Designing a minibinder for an IS701-like transposase domain

The target is a transposase IS701-like DDE domain-containing protein from Gammaproteobacteria.

Target sequence: MRRKSSRTKNQLFQNLIAQAITNKVMFDYVLADNWFGSKANMVHIHKDLQKSFIIGIKSNRTLALSENDAKNGRYQQVRALELEEDVAHTVWLRGLDFPVRLLKKVQKRKRFNRNSLSCF

Starting binder sequence: VEPGVVFESLNAAVFDVDDDDELTPEERARLYVSALRRLRRQAGDRRRSVPYLVIIRPDGVARARFDRLPR

A model of the two together, with the target as the first chain:
């Protein structure tokens, strides 16, 4: 199947974690690229597995900056935020009922090709 | 992160504003491990046990100790 739905990627992700658990691999955190950064996967790790995650998200993902904003449906895209690199912020991703720590990362190659956060 | 937060499992989302796919999965995982280290330090840096991680990629699963991961 050349075309894959997000459900198929989510099932692959969850099956890979299940294989690790079946093989008695002990872990505290699940790390994954934004390819797997879906709501369903985050809920699965947090709620079903009671583990933690560090997962990439696409910059068009929507979030609220406070619990009150989330309750009132006041969401904005991650790319619209003016965040300092590596400063964590507690946010509410749309569709999650629990907060996550949001971090902006600058890939080492992109430090030469973008507006750097460092002034010097 | 605020001082005094009891350090327990932390969920984190990491983003790059450009959503660049140029990095290999291994390079991106290294960035995410770096993010975890910073989160734990911001939460008071009380780490005494080394967390274990599973890294999920489309082609498989890797396991690592947090302090020994070249990736």

Every structure and outcome here reflects how a prediction model sees the interface, and none comes from an experiment.

What happens when Phe15Trp enlarges an aromatic side chain on the binder's first strand? The change is predicted to be tolerated. Phenylalanine rests against the target's Val78, Leu83, Leu102, Leu103 and Lys104. Tryptophan gives up Leu102 and Leu103 and reaches Ile57, Ser59 and Arg79, while its backbone still hydrogen-bonds to the target's Leu103 and Lys105. The trade appears even, and the starting design remains the baseline.

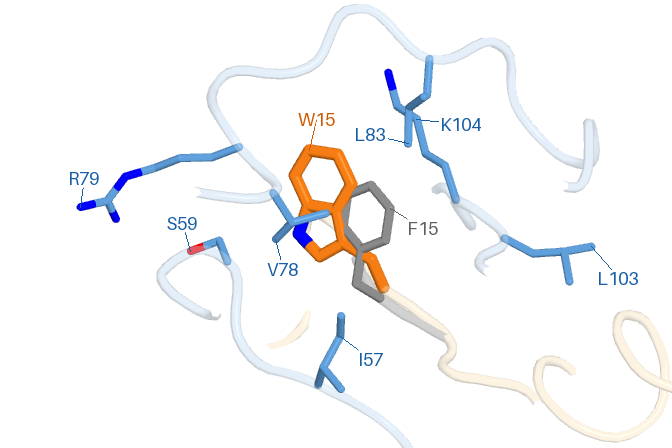
Phe15Trp near target Val78, Leu83 and Lys104, with the old side chain in gray, the new one in orange and target residues in blue. These views use one predicted model apiece and draw its polar contacts as dashes; the discussion ignores those that don't recur across predictions.

Does it matter if Glu22Gln removes a charge from a binder loop? The model finds the variant about as likely to bind. Neither side chain makes a lasting contact with the target, so there is probably little to gain or lose. The baseline is unchanged.

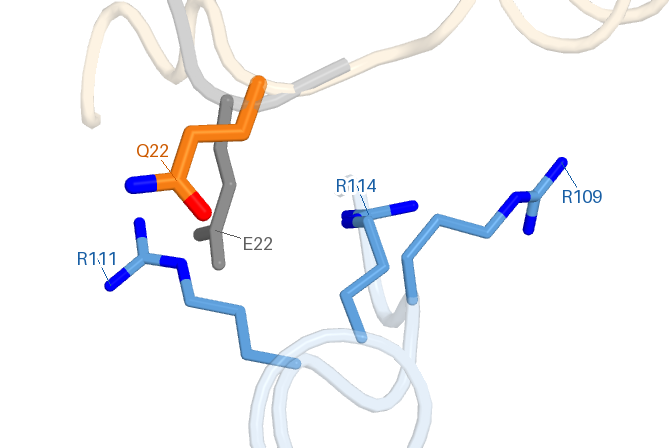
Glu22Gln with target Arg109, Arg111 and Arg114.

What about Val14Ser on the first strand, together with Arg38His in the helix? This variant is less likely to bind, by the model. Val14 pairs its backbone with the target's Ile55 and Ile57 and leans on Lys105, whereas serine holds no steady contact. Arg38 forms a salt bridge with the target's Asp86, which histidine only grazes, and the binder shifts position. Serine favors strands less than valine, and histidine is shorter than arginine and mostly neutral, so either could be responsible. Both are dropped.

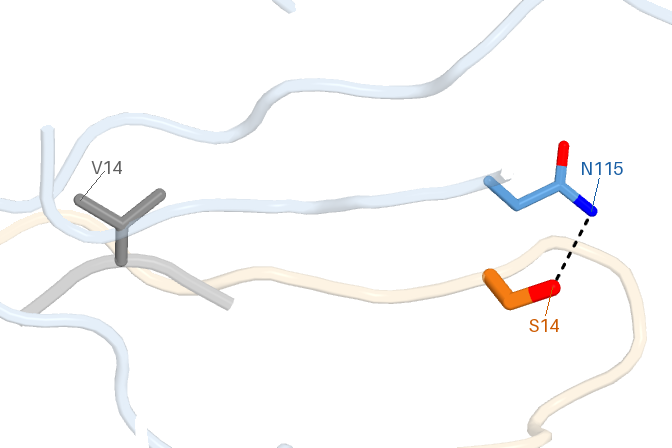
Val14Ser with target Asn115, the old binder superimposed on the new pose.

How does the binder fare with Glu8Thr in an early loop and Leu36Tyr in the helix? The pair is predicted to be damaging and is set aside. Position 8 has no lasting target contact either way, and Tyr36 lies against the target's Tyr29 and Ile54 just as leucine does. The contacts offer no clear explanation, and this step cannot separate the two changes.

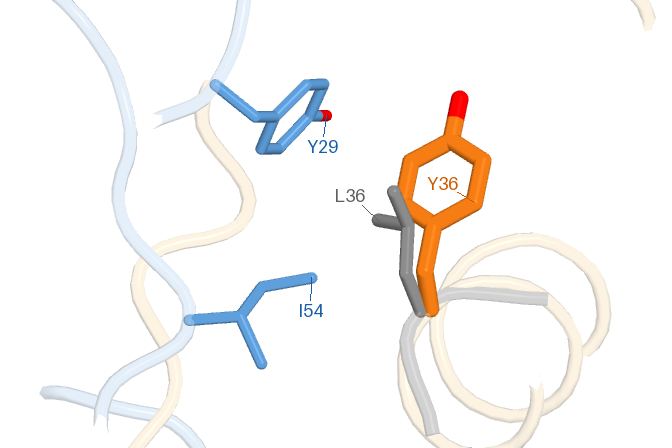
Leu36Tyr with target Tyr29 and Ile54.

Can the first strand take a long, charged side chain through Ala13Lys? The prediction is that this is damaging. Ala13 touches the target's Ile57 and pairs its backbone with Arg101 and Leu103. With lysine, the model cannot place the binder confidently, so there are no new contacts to read. A plausible inference is that the spot is too tight and nonpolar for lysine. Alanine stays.

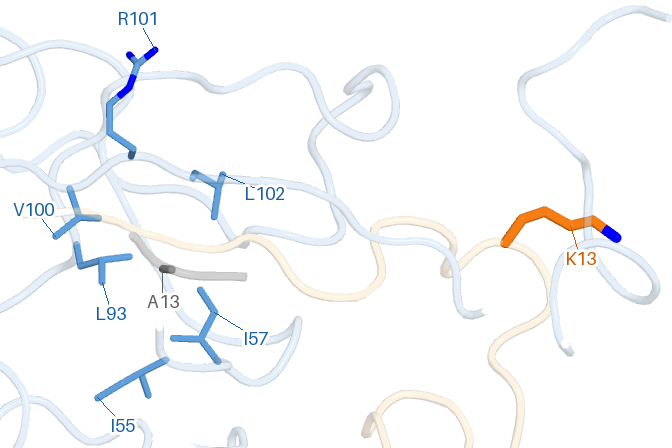
Ala13Lys near target Ile57, Val100 and Leu102, the variant superimposed on the earlier design's pose.

What follows from combining Asn11Glu on that strand with Val17Thr in the loop after it? By the model, binding becomes less likely. Asn11 hydrogen-bonds to the target's His46 and to the backbone of Phe53. Glutamate keeps the His46 bond but loses the other, perhaps because it has no side-chain amide to donate a hydrogen. Thr17 loses valine's backbone bond to the target's Ser59 and its packing against Lys104. Either loss could matter, and neither change is kept.

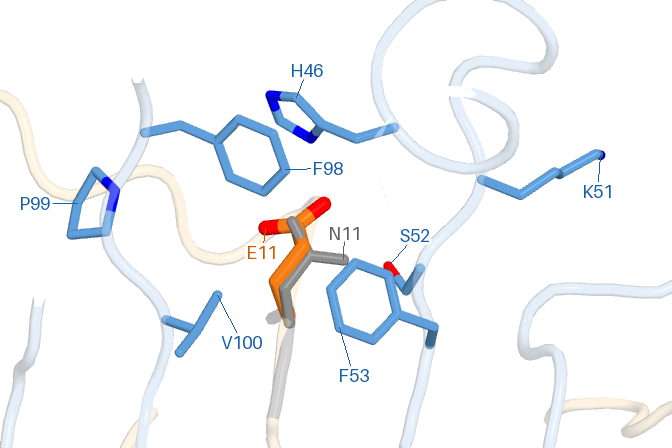
Asn11Glu with target His46, Phe53 and Val100.

And if lysine goes into the middle of the strand, as Ala12Lys? That is predicted to be severely damaging. Ala12 lies against the target's Ile54, with its backbone bonded to Phe53 and Ile55, and the lysine variant has no reliable placement. The binder's strand runs between two target strands here, which probably leaves little room for a long, charged group. The baseline holds.

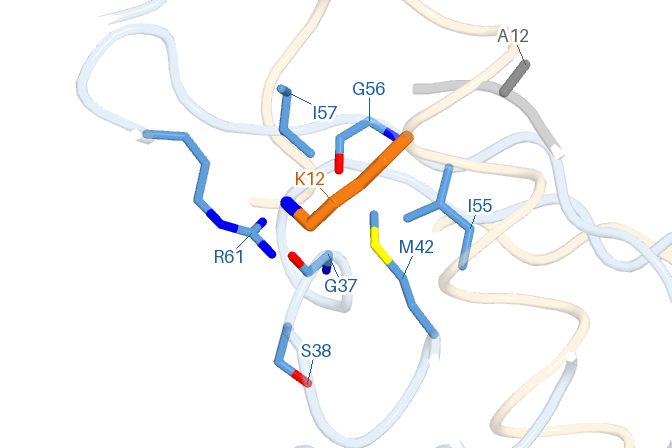
Ala12Lys near target Ile55, Gly56 and Ile57, the variant superimposed on the earlier design's pose.

Would Phe7Trp, in the loop before the strand, make a difference? The model treats it as tolerated. Neither ring settles against the target. Elsewhere, salt bridges appear from binder Asp19 and Glu27 to target Arg79 and Arg109, while binder Ser9 and Tyr32 lose their contacts with target Ser52 and Ile54. With no net predicted benefit, phenylalanine remains.

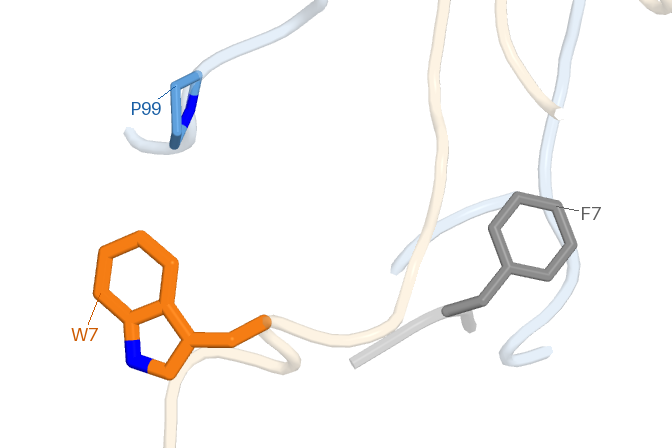
Phe7Trp with target Pro99, the old binder superimposed on the new pose.

What does Leu31Glu do, putting an acid in the binder's helix? It is predicted to be advantageous. Leucine sits against the target's polar Gln107, while glutamate merely brushes Val106. Binder Val14 and Tyr32 gain packing against target Ile54 and Ile55, though contacts with Ser52 and Gln107 are lost. An acid may suit this lysine- and arginine-rich stretch of the target better than a greasy side chain, but it forms no salt bridge, so that reason is tentative. Leu31Glu joins the baseline.

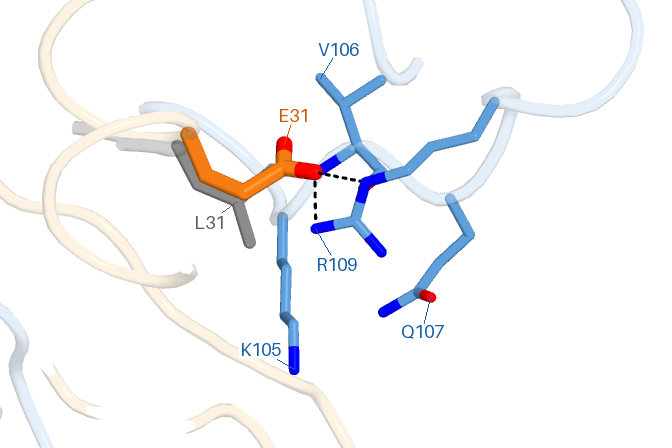
Leu31Glu with target Lys105, Val106, Gln107 and Arg109.

How do Asp16Asn on the first strand and Pro51Arg on the second act together? They make the binder more likely to bind, by the model. Asn16 trades aspartate's salt bridge with the target's Lys105 for a hydrogen bond to that residue's backbone, and it touches Gln107. Pro51 only rests on the target's Tyr29. Arg51 pairs its backbone with Asp28 and Tyr29, forms a salt bridge with Asp28 and packs against Met26.

Arginine has the backbone NH that proline lacks, and it takes over the Asp28 pairing from binder Tyr52, which suggests that the strand slides by one residue. That is an appealing explanation, but neither change is tested alone. Both are carried forward.

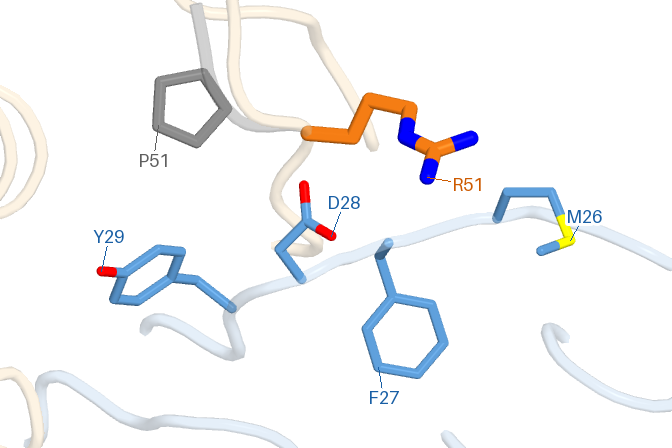
Pro51Arg with target Met26, Phe27, Asp28 and Tyr29.

Next door on the second strand, what is the effect of Val50Gln? The variant is far less likely to bind, by the model. Valine touches both Asp28 and Tyr29 of the target, while glutamine keeps only Tyr29. That small loss hardly explains so large an effect, although a branched, strand-favoring residue may help hold this end of the pairing in shape. Valine is retained.

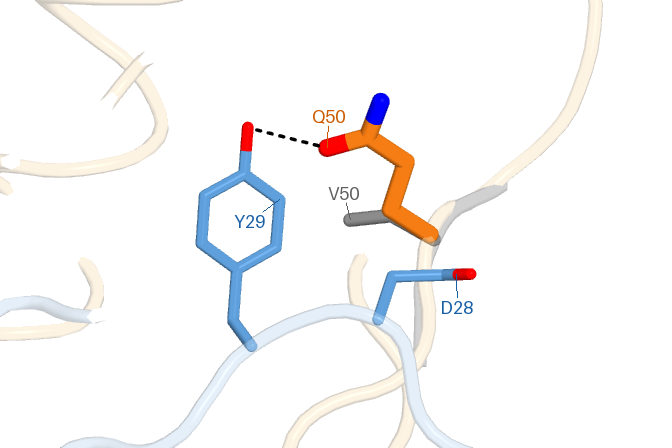
Val50Gln with target Asp28 and Tyr29.

Suppose Asn11Gln lengthens an amide on the first strand while Asp20Val removes a loop charge: what then? The combination is predicted to be severely damaging, and no confident placement emerges. In the baseline, Asp20 scarcely reaches the target's Gln107, whereas Asn11 bonds to His46 and the backbones of Phe53 and Arg101. Both variants with a longer residue at position 11 fare worse, hinting that asparagine's reach matters, but each carries a second change. The pair is discarded.

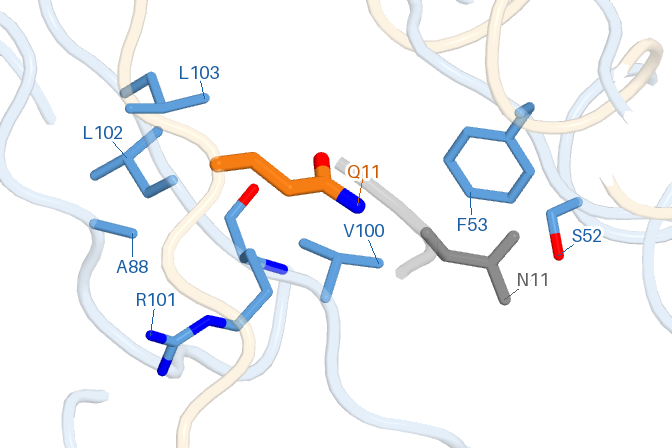
Asn11Gln near target Phe53, Val100 and Arg101, the variant superimposed on the earlier design's pose.

What does Leu36Tyr do by itself on the present baseline? Alone, it is predicted to be highly damaging. This helix position again touches the target's Tyr29 and Ile54 with either side chain, so the contacts do not reveal the cause. A rigid ring with a hydroxyl may fit less well between helix and sheet. The result makes tyrosine a likely contributor to the earlier setback with Glu8Thr, and leucine stays.

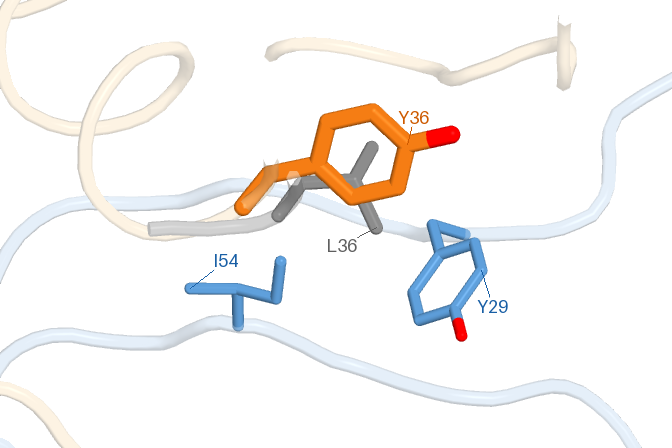
Leu36Tyr as a single change, with target Tyr29 and Ile54.

What if Glu22Asp shortens the loop's acid while keeping its charge? The model rates this as advantageous. In the current baseline, Glu22 touches the target's Gln107 and makes a backbone hydrogen bond to Arg109, while aspartate only skims Arg109. The contacts therefore do not account for the gain. Since glutamine made little difference earlier, aspartate's shorter side chain may help by shaping the loop. Glu22Asp enters the baseline.

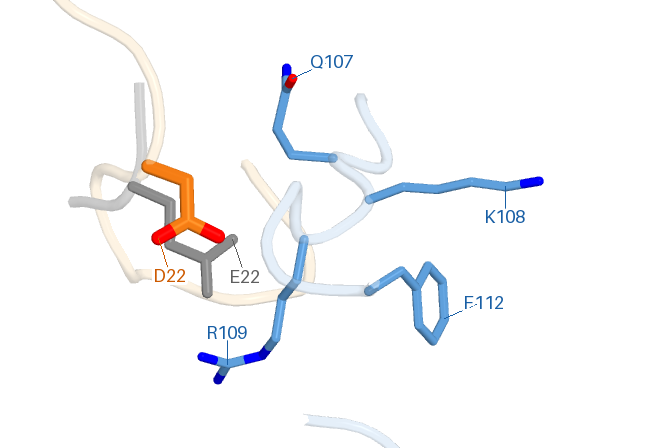
Glu22Asp with target Gln107, Lys108 and Arg109.

How does the same loop respond to Asp19Pro? Binding is less likely, by the model. Asp19 hydrogen-bonds to both the side chain and the backbone of the target's Ser59, and proline, with no polar side chain, makes no steady contact. Binder Phe15 also moves from the target's Leu83, Leu102 and Leu103 toward Ser59 and Arg79. This suggests that Asp19 helps position the end of the strand, and it stays.

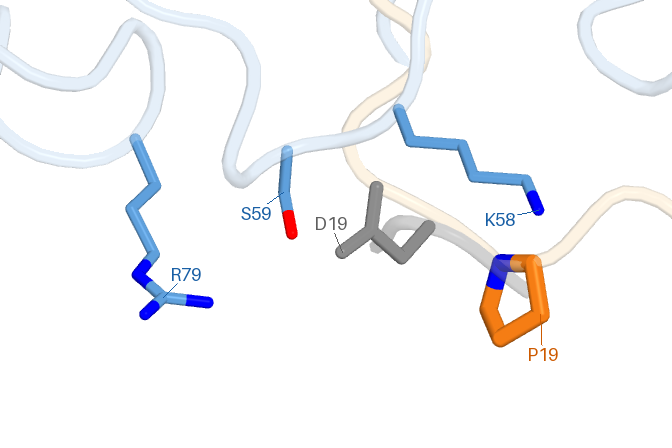
Asp19Pro with target Lys58, Ser59 and Arg79.

Is there a consequence to adding a hydroxyl on the first strand with Phe15Tyr? The change is predicted to be damaging. Tyrosine keeps the backbone pairing and the contact with target Val78, but leaves Leu83, Leu102, Leu103 and Lys104 for Ser59 and Arg79. Binder Asp19 also loses part of its hold on Ser59. The tolerated tryptophan moved similarly yet kept Leu83 and Lys104, so the hydroxyl is a likelier problem than size. Phenylalanine is kept.

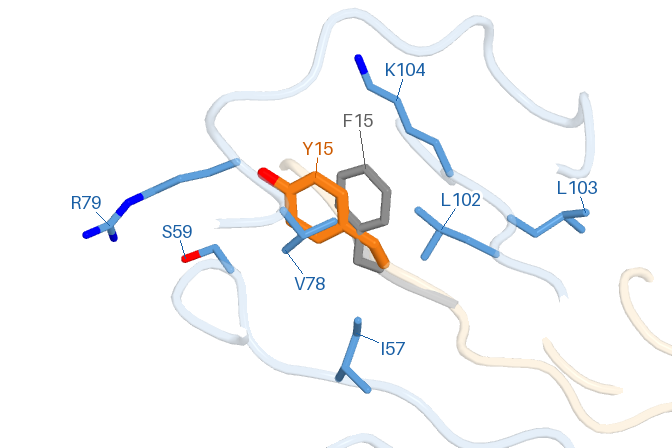
Phe15Tyr with target Ser59, Val78, Arg79 and Leu102.

What comes of Ser49Leu, in the loop leading into the second strand? The model makes this variant less likely to bind. Both residues only graze the target's Asp28, and farther away binder Asn16 loses its contact with Gln107. The contacts explain little, though leucine may be a poor choice where it has no nonpolar surface to cover. Serine remains.

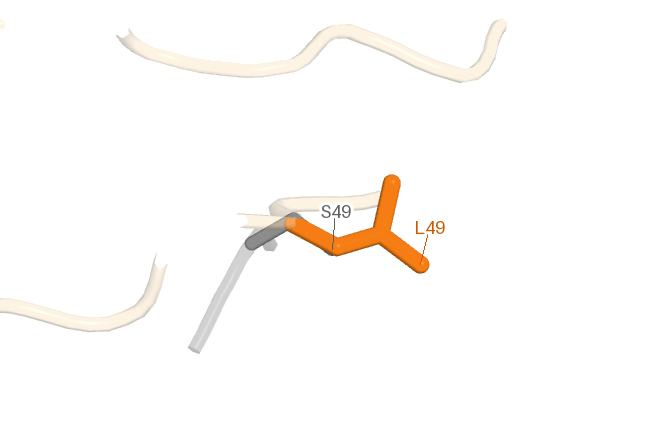
Ser49Leu, with no target residue near enough to be drawn.

Does moving a side-chain branch matter, as Ile55Leu does on the second strand? It is predicted to be damaging. Both residues pack against the target's Phe13, Leu16, Ile17 and Phe36 and pair with the backbone of Leu31, but binder Arg57 loses its contact with Phe36. Isoleucine's shape and stronger preference for strands may suit this hydrophobic patch better. The change is not adopted.

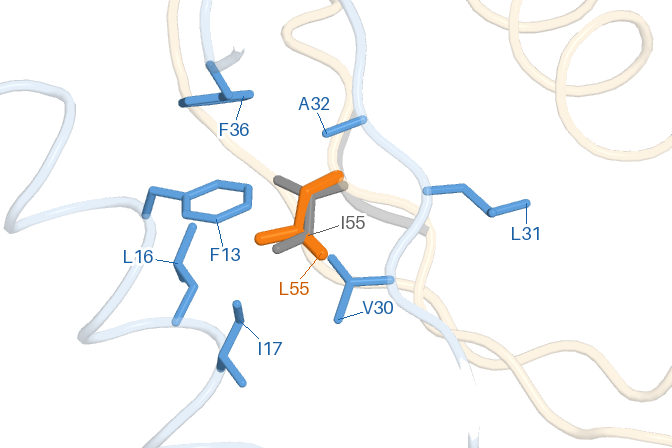
Ile55Leu with target Phe13, Leu16, Ile17 and Phe36.

The best design overall carries Asp16Asn, Glu22Asp, Leu31Glu and Pro51Arg. By the model, it is far more likely to bind than the starting design, and its interface is predicted with confidence.

Final binder sequence: VEPGVVFESLNAAVFNVDDDDDLTPEERAREYVSALRRLRRQAGDRRRSVRYLVIIRPDGVARARFDRLPR

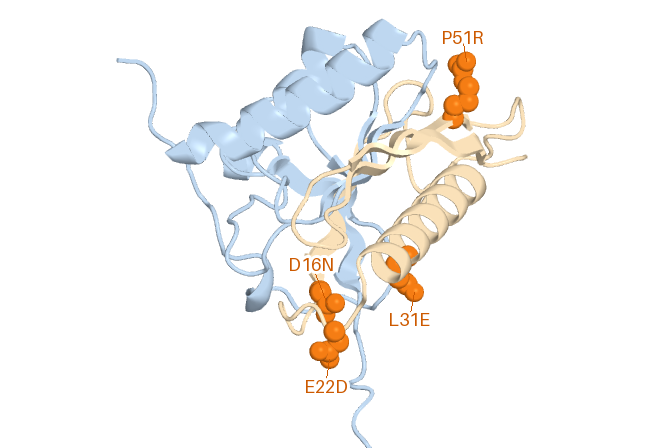
The final complex, with the target in pale blue, the binder in pale orange and side chains that differ from the start as orange spheres.

So what does this target want from a binder? The predictions favor two strands that pair with its own. The first, around binder positions 11 to 15, runs between target residues 53 to 57 and 101 to 105. It does best with asparagine at 11, small alanines at 12 and 13, valine at 14 and a hydrophobic aromatic at 15, followed by Asp19 to hold the target's Ser59. The second pairs with target residues 28 to 31. It favors valine at 50, arginine at 51 beside the target's Asp28, and nonpolar Leu53 and Ile55 against the patch around the target's Ile17.

In the binder's helix, the predictions favor leucine at 36 and glutamate at 31, with Arg38 retained opposite the target's Asp86. In the loop before it, they prefer aspartate at 22. They argue against lysine at 12 or 13, tyrosine at 15 or 36, proline at 19, glutamine at 50 and leucine at 49 or 55.